Interviewer: The target is a putative excisionase-family DNA binding domain protein from Deinococcus: MTNHMTPLDTKDLTPMTDRTTLVPQVYTPKEAETLLRLSKNTVNALLNSGQLRAVRYGRKWLIPHAAIAEFLQAETQ

The starting design is an antibody Fv: VH: QVQLQQSGTELMRPGASVKISCKAFGYTFDELAINWMKQRPGQGLDWIGYIIPLLDLATNNRKFKGKATLTVDRSSSTAYMELSSLTSEDSAVYYCARGEPGTRYFAYWGQGTLVTVSA VL: DIVLTQSPTYLAVSLGQRATISCRASESVNFYGIELMHWYQQKPGQPPKLLIYRASNLASGIPARFSGSGSRTDFTLTINPVETDDVATYYCQQDLRTPYTFGSGTKLEIK

Structure prediction before any mutation:
């Protein structure tokens, strides 16, 4: 398996059916409750305030994986 | 109808502290951040920070750490900003503002509070 | 911090003509295909008024003669045609990350 990223391989990386590359995932608010171990009310407040970044699609929140990572890295002080 | 009503003009001396208020009307106060901005005469806008009332969670621009303290009183739907150790550099109009849910751009602004610090 | 540089600082435009105001960000403000750049109008003695959000979306109650465009680091506010009511200072603002920052401002005048 040549997942190793040589200079030439990274330029030509065909999404090989996308099974070997990291693909950004999106989460629902309910999934974010589980991932962050936070209550529904807290997750809603973080979404509505913009503290947890998300994209609005229709009436639904779609929370990119990067937003979860960003939130977990935030300074608590 | 959404409205943010700020307290009136403050005439202050150097070294004092002042607390200005922002009372919210027409929406559920708890879940939406209140942001604060500073504007000195003839100058642009500086973002001071925000506070999320339900969480009592504030984040300040490093530029204002130690200068501005953000608080809320959820029972009166009022946000507060306290400015400490006032100097002439703190003379400005201060705004509170709110965005639509999930946004960090500001559709609703208070009328502004002028703070003047006389040397 | 993300620095927003506006140009020009002062802009004089004939009534009925087109005004173009530029905002350049020190780094891309794109978040998953969404441009996190916004525009405000401010008249003396008033708070800023939201004109354009997310680069190109017209805010509620704003006339269609205002428009926005751009991506990543380069953004433009266009007023066409310019009317007397448009005499004001214009600011861009990013919300990609804290501290949220505003541009230095562009004053529009009628010549």
């Amino acid at each position: 398996m040549t997942n190793h990223m040589t200079p030439l391989d990274t330029k030509d990386l065909t999404p090989m059916t996308d099974r070997t590359t990291l693909v950004p995932q999106v989460y629902t608010p309910k999934e974010a409750e589980t991932l962050l171990r936070l209550s529904k009310n807290t997750v809603n407040a973080l979404l509505n305030s913009g503290q947890l970044r998300a994209v609005r699609y229709g009436r639904k929140w779609l929370i990119p994986h990067a937003a979860i990572a960003e939130f977990l890295q935030a300074e608590t002080q | 109808q959404v409205q943010l009503q700020q307290s009136g003009t403050e005439l202050m001396r150097p070294g004092a502290s002042v607390k200005i208020s922002c009372k919210a009307f027409g929406y559920t106060f708890d879940e939406l951040a209140i942001n604060w901005m500073k504007q000195r005469p003839g100058q642009g806008l500086d973002w001071i920070g925000y506070i999320i009332p339900l969480l009592d969670l504030a984040t300040n621009n490093r530029k204002f750490k130690g200068k501005a303290t953000l608080t809320v009183d959820r029972s009166s739907s009022t946000a507060y900003m306290e400015l400490s150790s006032l100097t002439s550099e703190d003379s400005a109009v201060y705004y509170c503002a709110r965005g639509e849910p999930g946004t960090r751009y500001f559709a609703y602004w208070g009328q502004g509070t002028l703070v003047t610090v006389s040397a | 911090d993300i620095v927003l540089t506006q140009s020009p600082t002062y802009l004089a435009v004939s009534l009925g003509q087109r005004a173009t105001i530029s905002c350049r960000a020190s780094e891309s403000v794109n978040f998953y295909g969404i441009e996190l750049m916004h525009w405000y109008q401010q008249k003396p003695g008033q708070p800023p008024k939201l004109l354009i959000y997310r680069a190109s979306n017209l805010a509620s109650g704003i006339p269609a003669r205002f428009s926005g465009s751009g991506s990543r680091t380069d953004f433009t506010l266009t007023i066409n045609p310019v009317e007397t009511d448009d005499v004001a200072t214009y600011y861009c603002q990013q919300d990609l990350r804290t501290p949220y920052t505003f541009g230095s401002g562009t004053k529009l005048e009628i010549k």

How does it sit?

Designer: Heavy-chain loops cover the target's helical stretch from T42 to S49 and the adjoining G50 and Q51. Light-chain loops meet target R53, V55, P64 and A66. Numbering is sequential along each chain. All structures and binding effects here are computed, not measured.

Interviewer: What do heavy-chain P101S and light-chain Y32V do?

Designer: The pair ranks higher and becomes the running best. Proline only brushes target N48 and W61, whereas serine hydrogen-bonds to N48. Valine gives up most of tyrosine's packing against target P64 and A66. Neither mutation can be credited alone.

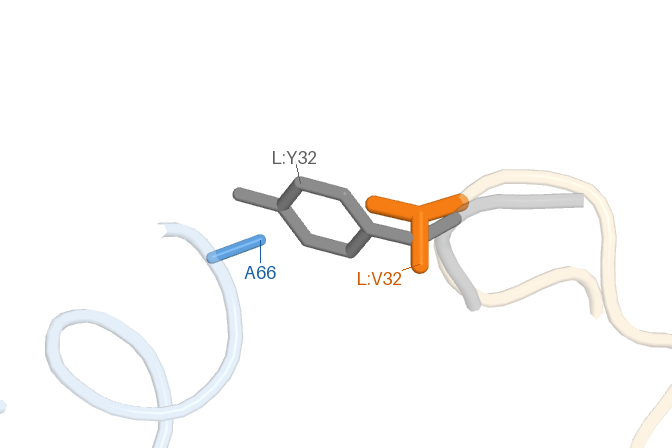
Light-chain Y32V near target A66, the old binder laid onto the new pose, with the old side chain gray, the new orange and the target blue. The close-ups each come from a single predicted structure, whose polar contacts are dashed; the discussion ignores those that don't recur across predictions.

Interviewer: And heavy-chain A33S with light-chain F31R?

Designer: That ranks lower and is dropped. Alanine grazes target S49, and phenylalanine rests against target R53, A66, A67 and E70. The variant has no reliable pose, so repulsion between the new arginine and R53 is only a possibility.

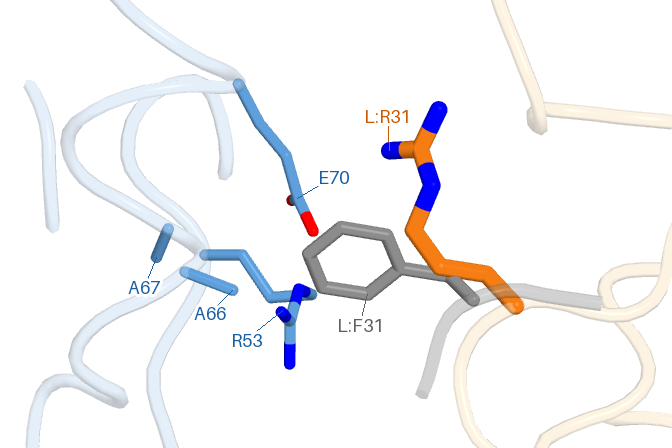
Light-chain F31R beside target R53, A66, A67 and E70.

Interviewer: What about heavy-chain A33H alone?

Designer: It is predicted to impair binding greatly, so alanine stays. The variant cannot be placed confidently, but histidine may be too bulky to sit comfortably beside target S49.

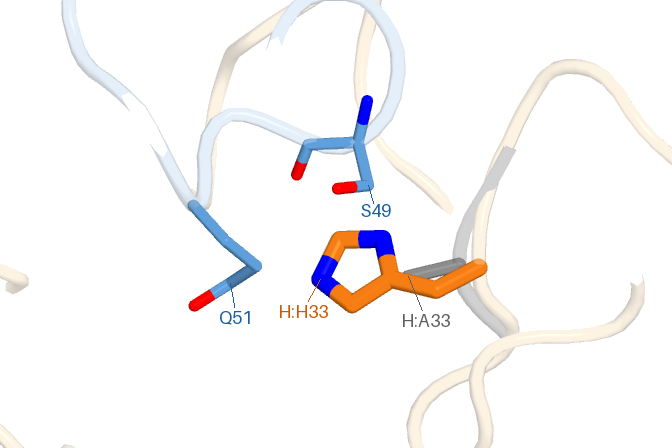
Heavy-chain A33H laid onto the earlier pose, near target S49 and Q51.

Interviewer: Heavy-chain I52L and S101L together?

Designer: They rank far lower and are discarded. Isoleucine lies against target S49, and serine bonds to target N48, which leucine's side chain cannot do. The new contacts are uncertain.

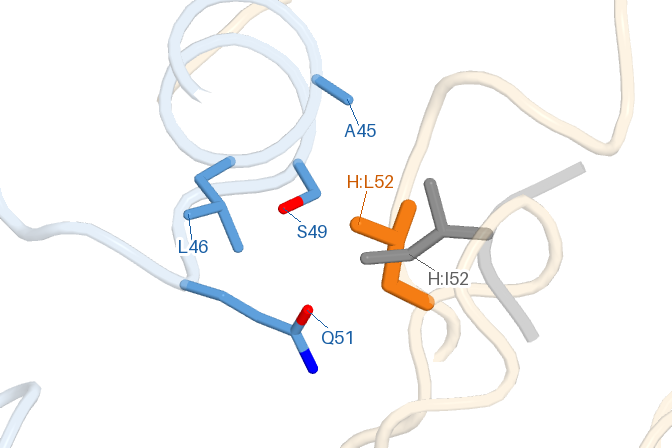
Heavy-chain I52L among target A45, L46, S49 and Q51.

Interviewer: How does heavy-chain G102S fare with light-chain F31H?

Designer: It ranks far lower, and neither is kept. Glycine's backbone bonds to that of target N48, while phenylalanine covers the patch around target R53. No dependable pose shows which contact suffers.

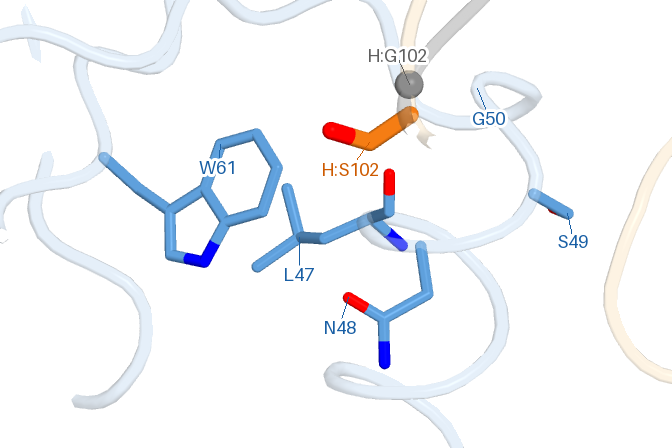
Heavy-chain G102S near target L47 to G50 and W61.

Interviewer: What does heavy-chain E31N do?

Designer: It ranks about the same, so the running best stands. Glutamate hydrogen-bonds to target N48, while the shorter asparagine just packs against target A45 and N48. That bond appears dispensable.

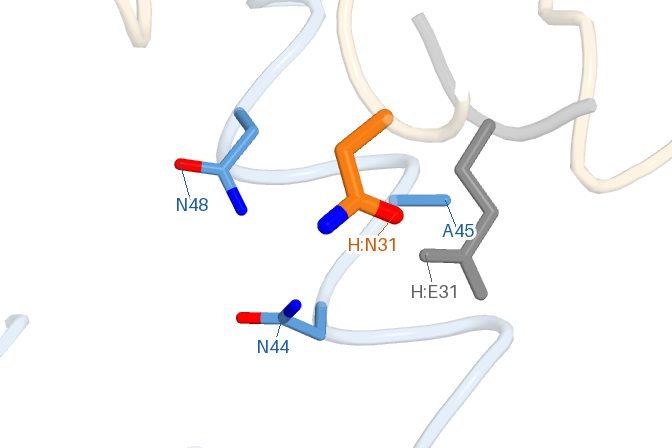
Heavy-chain E31N beside target N44, A45 and N48.

Interviewer: And the round with heavy-chain L32S and light-chain D95K?

Designer: It is predicted to impair binding severely and is set aside. Leucine leans on target N48, and aspartate holds target R53 through a backbone hydrogen bond and a salt bridge. The new pose is unresolved, but serine offers less packing surface and lysine could repel R53.

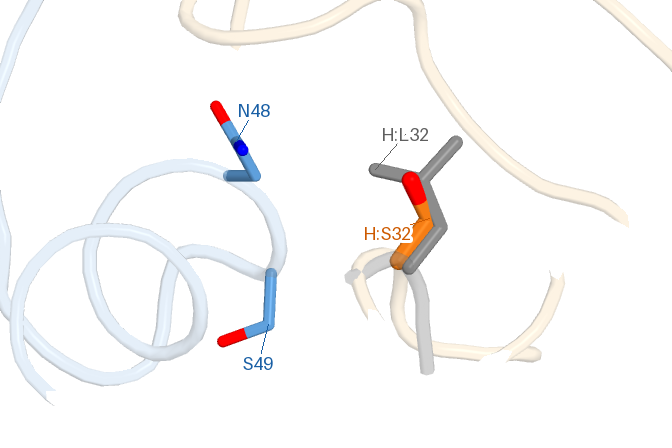
Heavy-chain L32S near target N48 and S49.

Interviewer: Light-chain L96R by itself?

Designer: This mutation is predicted to improve binding and is carried forward. Arginine keeps leucine's backbone hydrogen bond to target R53 and adds a salt bridge to target E70, which apparently outweighs placing a positive charge near R53.

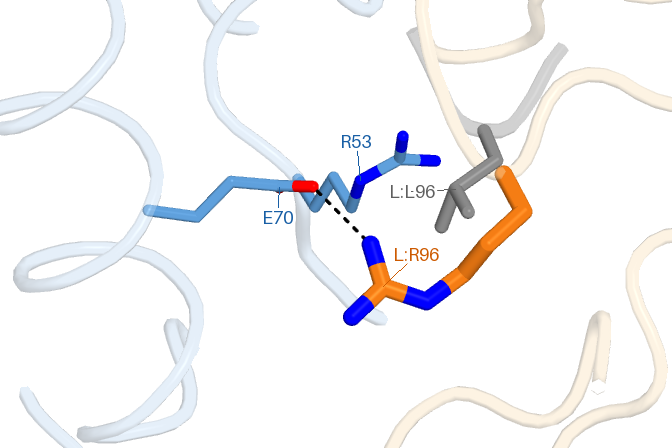
Light-chain L96R with target R53 and E70.

Interviewer: What happens when heavy-chain E31N comes with light-chain V32W?

Designer: The design ranks higher and becomes the running best. Asparagine loses glutamate's hydrogen bonds to target N48 and S49. Where valine skims target P64 and A66, tryptophan spreads across the hydrophobic target residues L8, V26, V55 and P64. Since E31N alone is neutral in an earlier round, tryptophan probably supplies the gain.

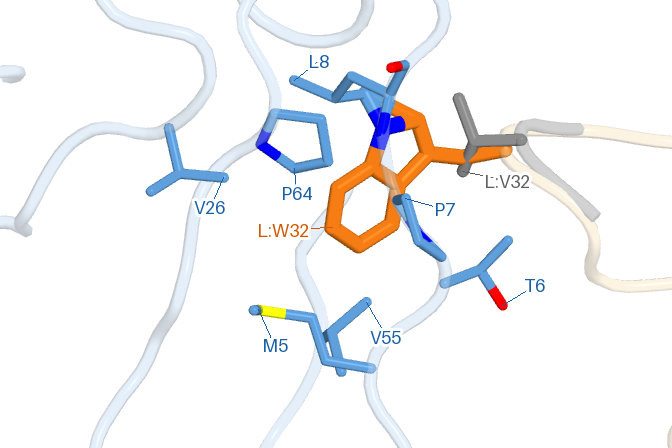
Light-chain V32W near target L8, V26, V55 and P64, the old binder laid onto the new pose.

Interviewer: Heavy-chain I52P and E100D?

Designer: They rank far lower and are dropped. Isoleucine sits against target S49 and Q51, while glutamate hardly reaches target N48. Proline might distort its loop, though there is no trustworthy pose to confirm that.

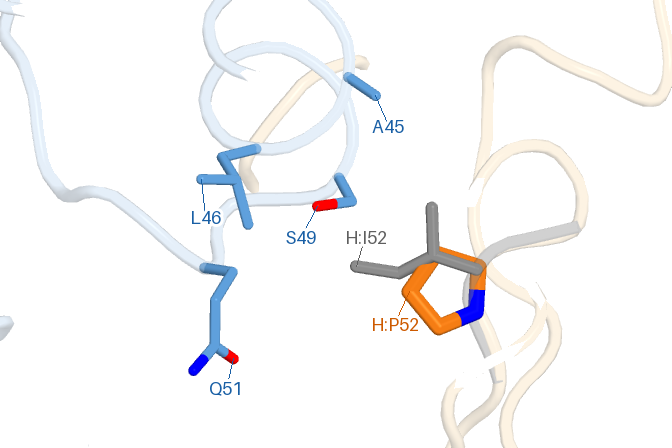
Heavy-chain I52P laid onto the earlier pose, near target A45, L46, S49 and Q51.

Interviewer: What about light-chain W32Y and R96F?

Designer: Together they are predicted to impair binding greatly, so neither stays. Tyrosine meets only target A66, leaving tryptophan's hydrophobic patch. Phenylalanine retains the backbone bond to target R53 but cannot form the salt bridge to target E70. Light-chain D95 also loses its backbone bond to R53.

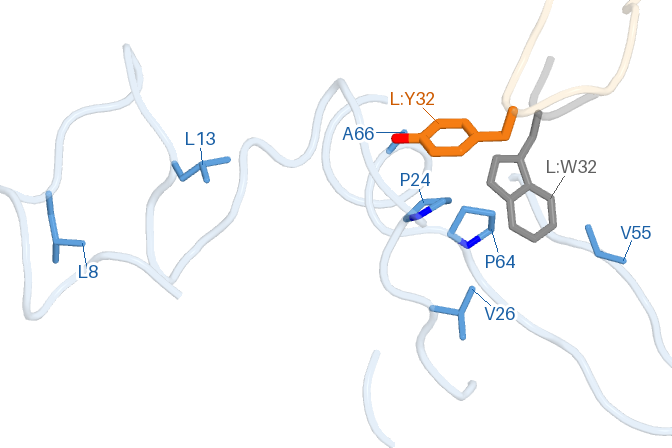
Light-chain W32Y near target L8, V26, V55, P64 and A66.

Interviewer: Heavy-chain S101G with light-chain F31D?

Designer: That ranks far lower, leaving the running best unchanged. Glycine lacks the hydroxyl that bonds to target N48, and aspartate replaces a ring lying on target R53, A66 and A67 with a small charged group. Where the variant sits is unclear.

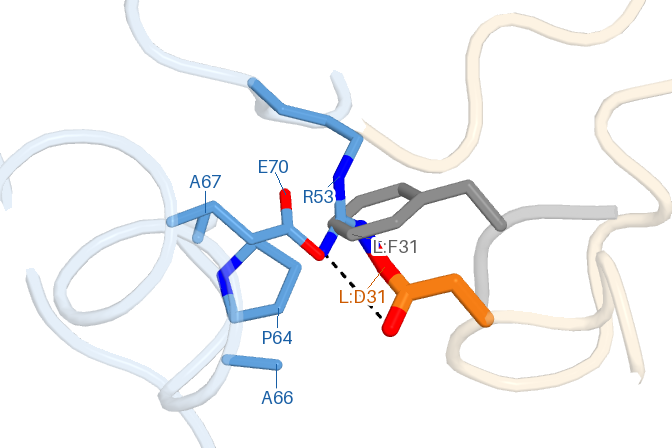
Light-chain F31D beside target R53, P64, A66, A67 and E70.

Interviewer: And heavy-chain Y50E with light-chain G33H?

Designer: The pair ranks lower and is not kept. Tyrosine packs against and hydrogen-bonds to target Q51, which glutamate scarcely reaches. Light-chain position 33 makes no lasting contact either way. Heavy-chain R104 moves its hydrogen bond from the backbone of target G50 to that of S49 and stops packing against target R53.

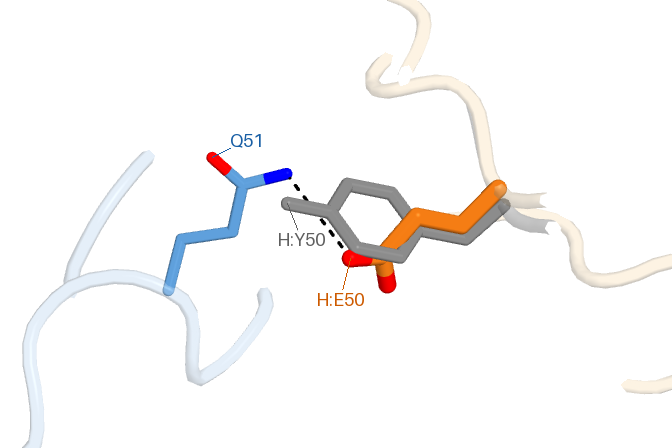
Heavy-chain Y50E beside target Q51.

Interviewer: Heavy-chain Y50N with light-chain F31W?

Designer: This ranks higher, and both join the running best. Asparagine gives up target Q51, so tyrosine's bond there seems inessential. The larger tryptophan keeps target R53 and A67 and trades A66 for A54 and P64. Heavy-chain L54 also settles against target N41 and A45. Broader packing may explain the gain, but neither mutation is isolated.

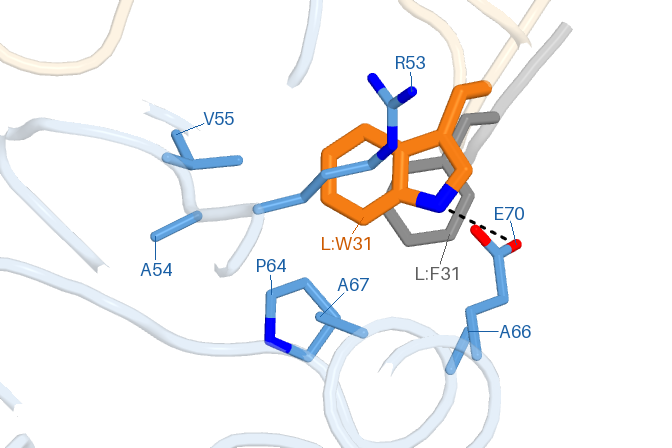
Light-chain F31W near target R53, A54, P64, A66 and A67.

Interviewer: How about heavy-chain G102S with light-chain W31F?

Designer: They are predicted to impair binding sharply and are discarded. Serine preserves the backbone bond to target N48 and adds packing with target W61, while phenylalanine exchanges target A54 for A66. Heavy-chain R104 gains target Q51, and heavy-chain L54 loses target N41. These mixed changes don't explain so large a drop.

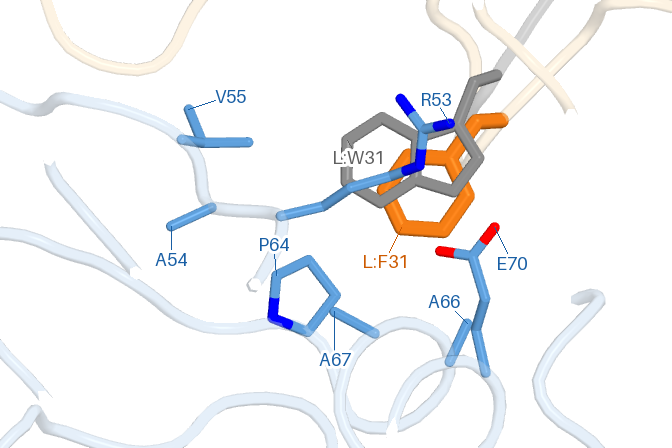
Light-chain W31F near target R53, A54, P64, A66 and A67.

Interviewer: Heavy-chain S101P with light-chain N57K?

Designer: The ranking is essentially unchanged, and the running best stays. Proline forfeits serine's bond to target N48, light-chain position 57 has no steady contact before or after, and light-chain D95 loses its salt bridge to target R53. The contacts don't show why those losses are tolerated.

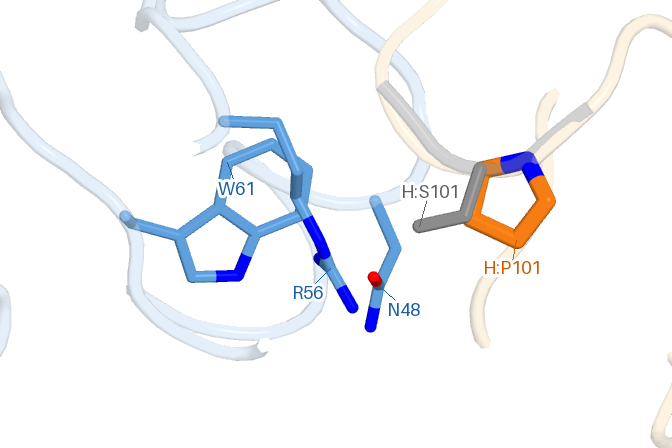
Heavy-chain S101P near target N48, R56 and W61.

Interviewer: What do heavy-chain A33H and light-chain W31Y do?

Designer: They rank far lower and are dropped. Histidine keeps alanine's packing with target S49 and bonds to its backbone, but tyrosine retains only target R53 from tryptophan's patch. The pose shifts, heavy-chain L54 leaves target N41 and A45, and light-chain D95 loses its salt bridge. The added bond apparently cannot compensate.

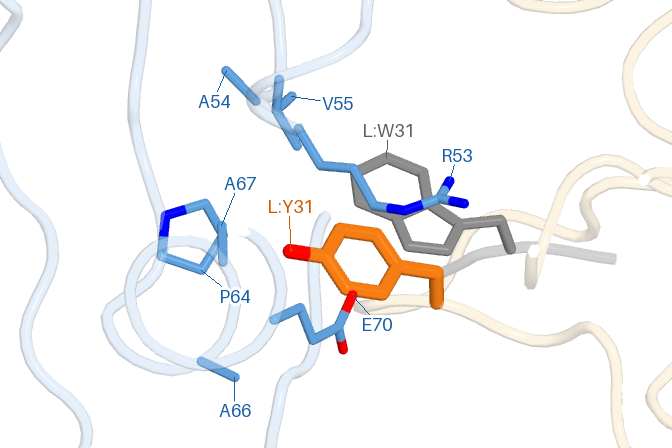
Light-chain W31Y near target R53, A54, P64 and A67.

Interviewer: And heavy-chain L32K with light-chain D95T?

Designer: That round is predicted to impair binding greatly and is not carried forward. Lysine puts a charge where leucine rests on target N48, and threonine lacks the charge that pairs with target R53. With no firm pose, either could be responsible.

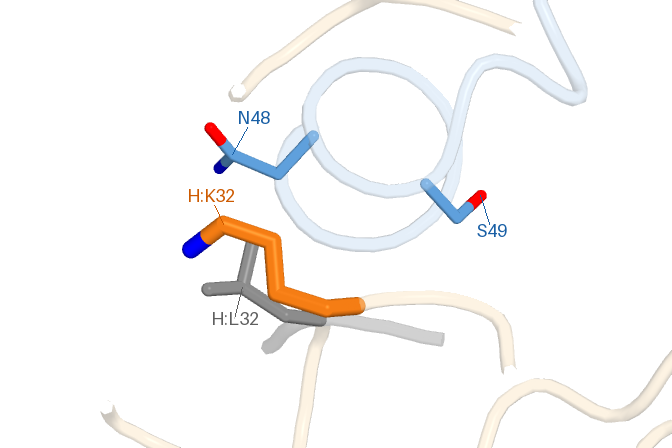
Heavy-chain L32K near target N48 and S49.

Interviewer: Which design is best overall?

Designer: The one carrying heavy-chain E31N, Y50N and P101S and light-chain F31W, Y32W and L96R. It ranks far higher than the start, with a confidently predicted interface: VH: QVQLQQSGTELMRPGASVKISCKAFGYTFDNLAINWMKQRPGQGLDWIGNIIPLLDLATNNRKFKGKATLTVDRSSSTAYMELSSLTSEDSAVYYCARGESGTRYFAYWGQGTLVTVSA VL: DIVLTQSPTYLAVSLGQRATISCRASESVNWWGIELMHWYQQKPGQPPKLLIYRASNLASGIPARFSGSGSRTDFTLTINPVETDDVATYYCQQDRRTPYTFGSGTKLEIK

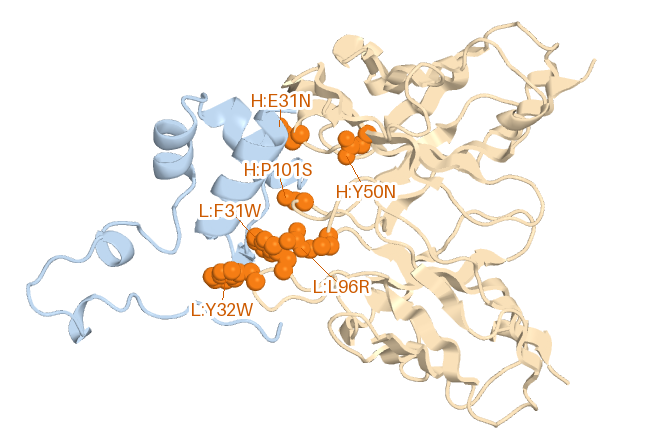
The final complex, target pale blue and binder pale orange, with side chains that differ from the start as orange spheres.

Interviewer: So what does this target want from a binder?

Designer: The predictions favor tryptophans at light-chain 31 and 32, covering target R53 and the hydrophobic surface of V26, A54, V55, P64 and A67. They also favor complementary charges, with light-chain D95 facing target R53 and light-chain R96 reaching target E70. That arginine is the only gain shown by a lone mutation.

Along the target helix, they favor aliphatic packing from heavy-chain L32, I52, L54 and L55, and a small alanine at heavy-chain 33. Heavy-chain G102 and S101 hydrogen-bond to target N48, though proline can apparently replace the serine, and heavy-chain R104 bonds to the backbone of target G50.

They argue against histidine at heavy-chain 33. On the weaker evidence of paired mutations, they also discourage shrinking either tryptophan, removing those light-chain charges, or replacing heavy-chain L32, I52 or G102.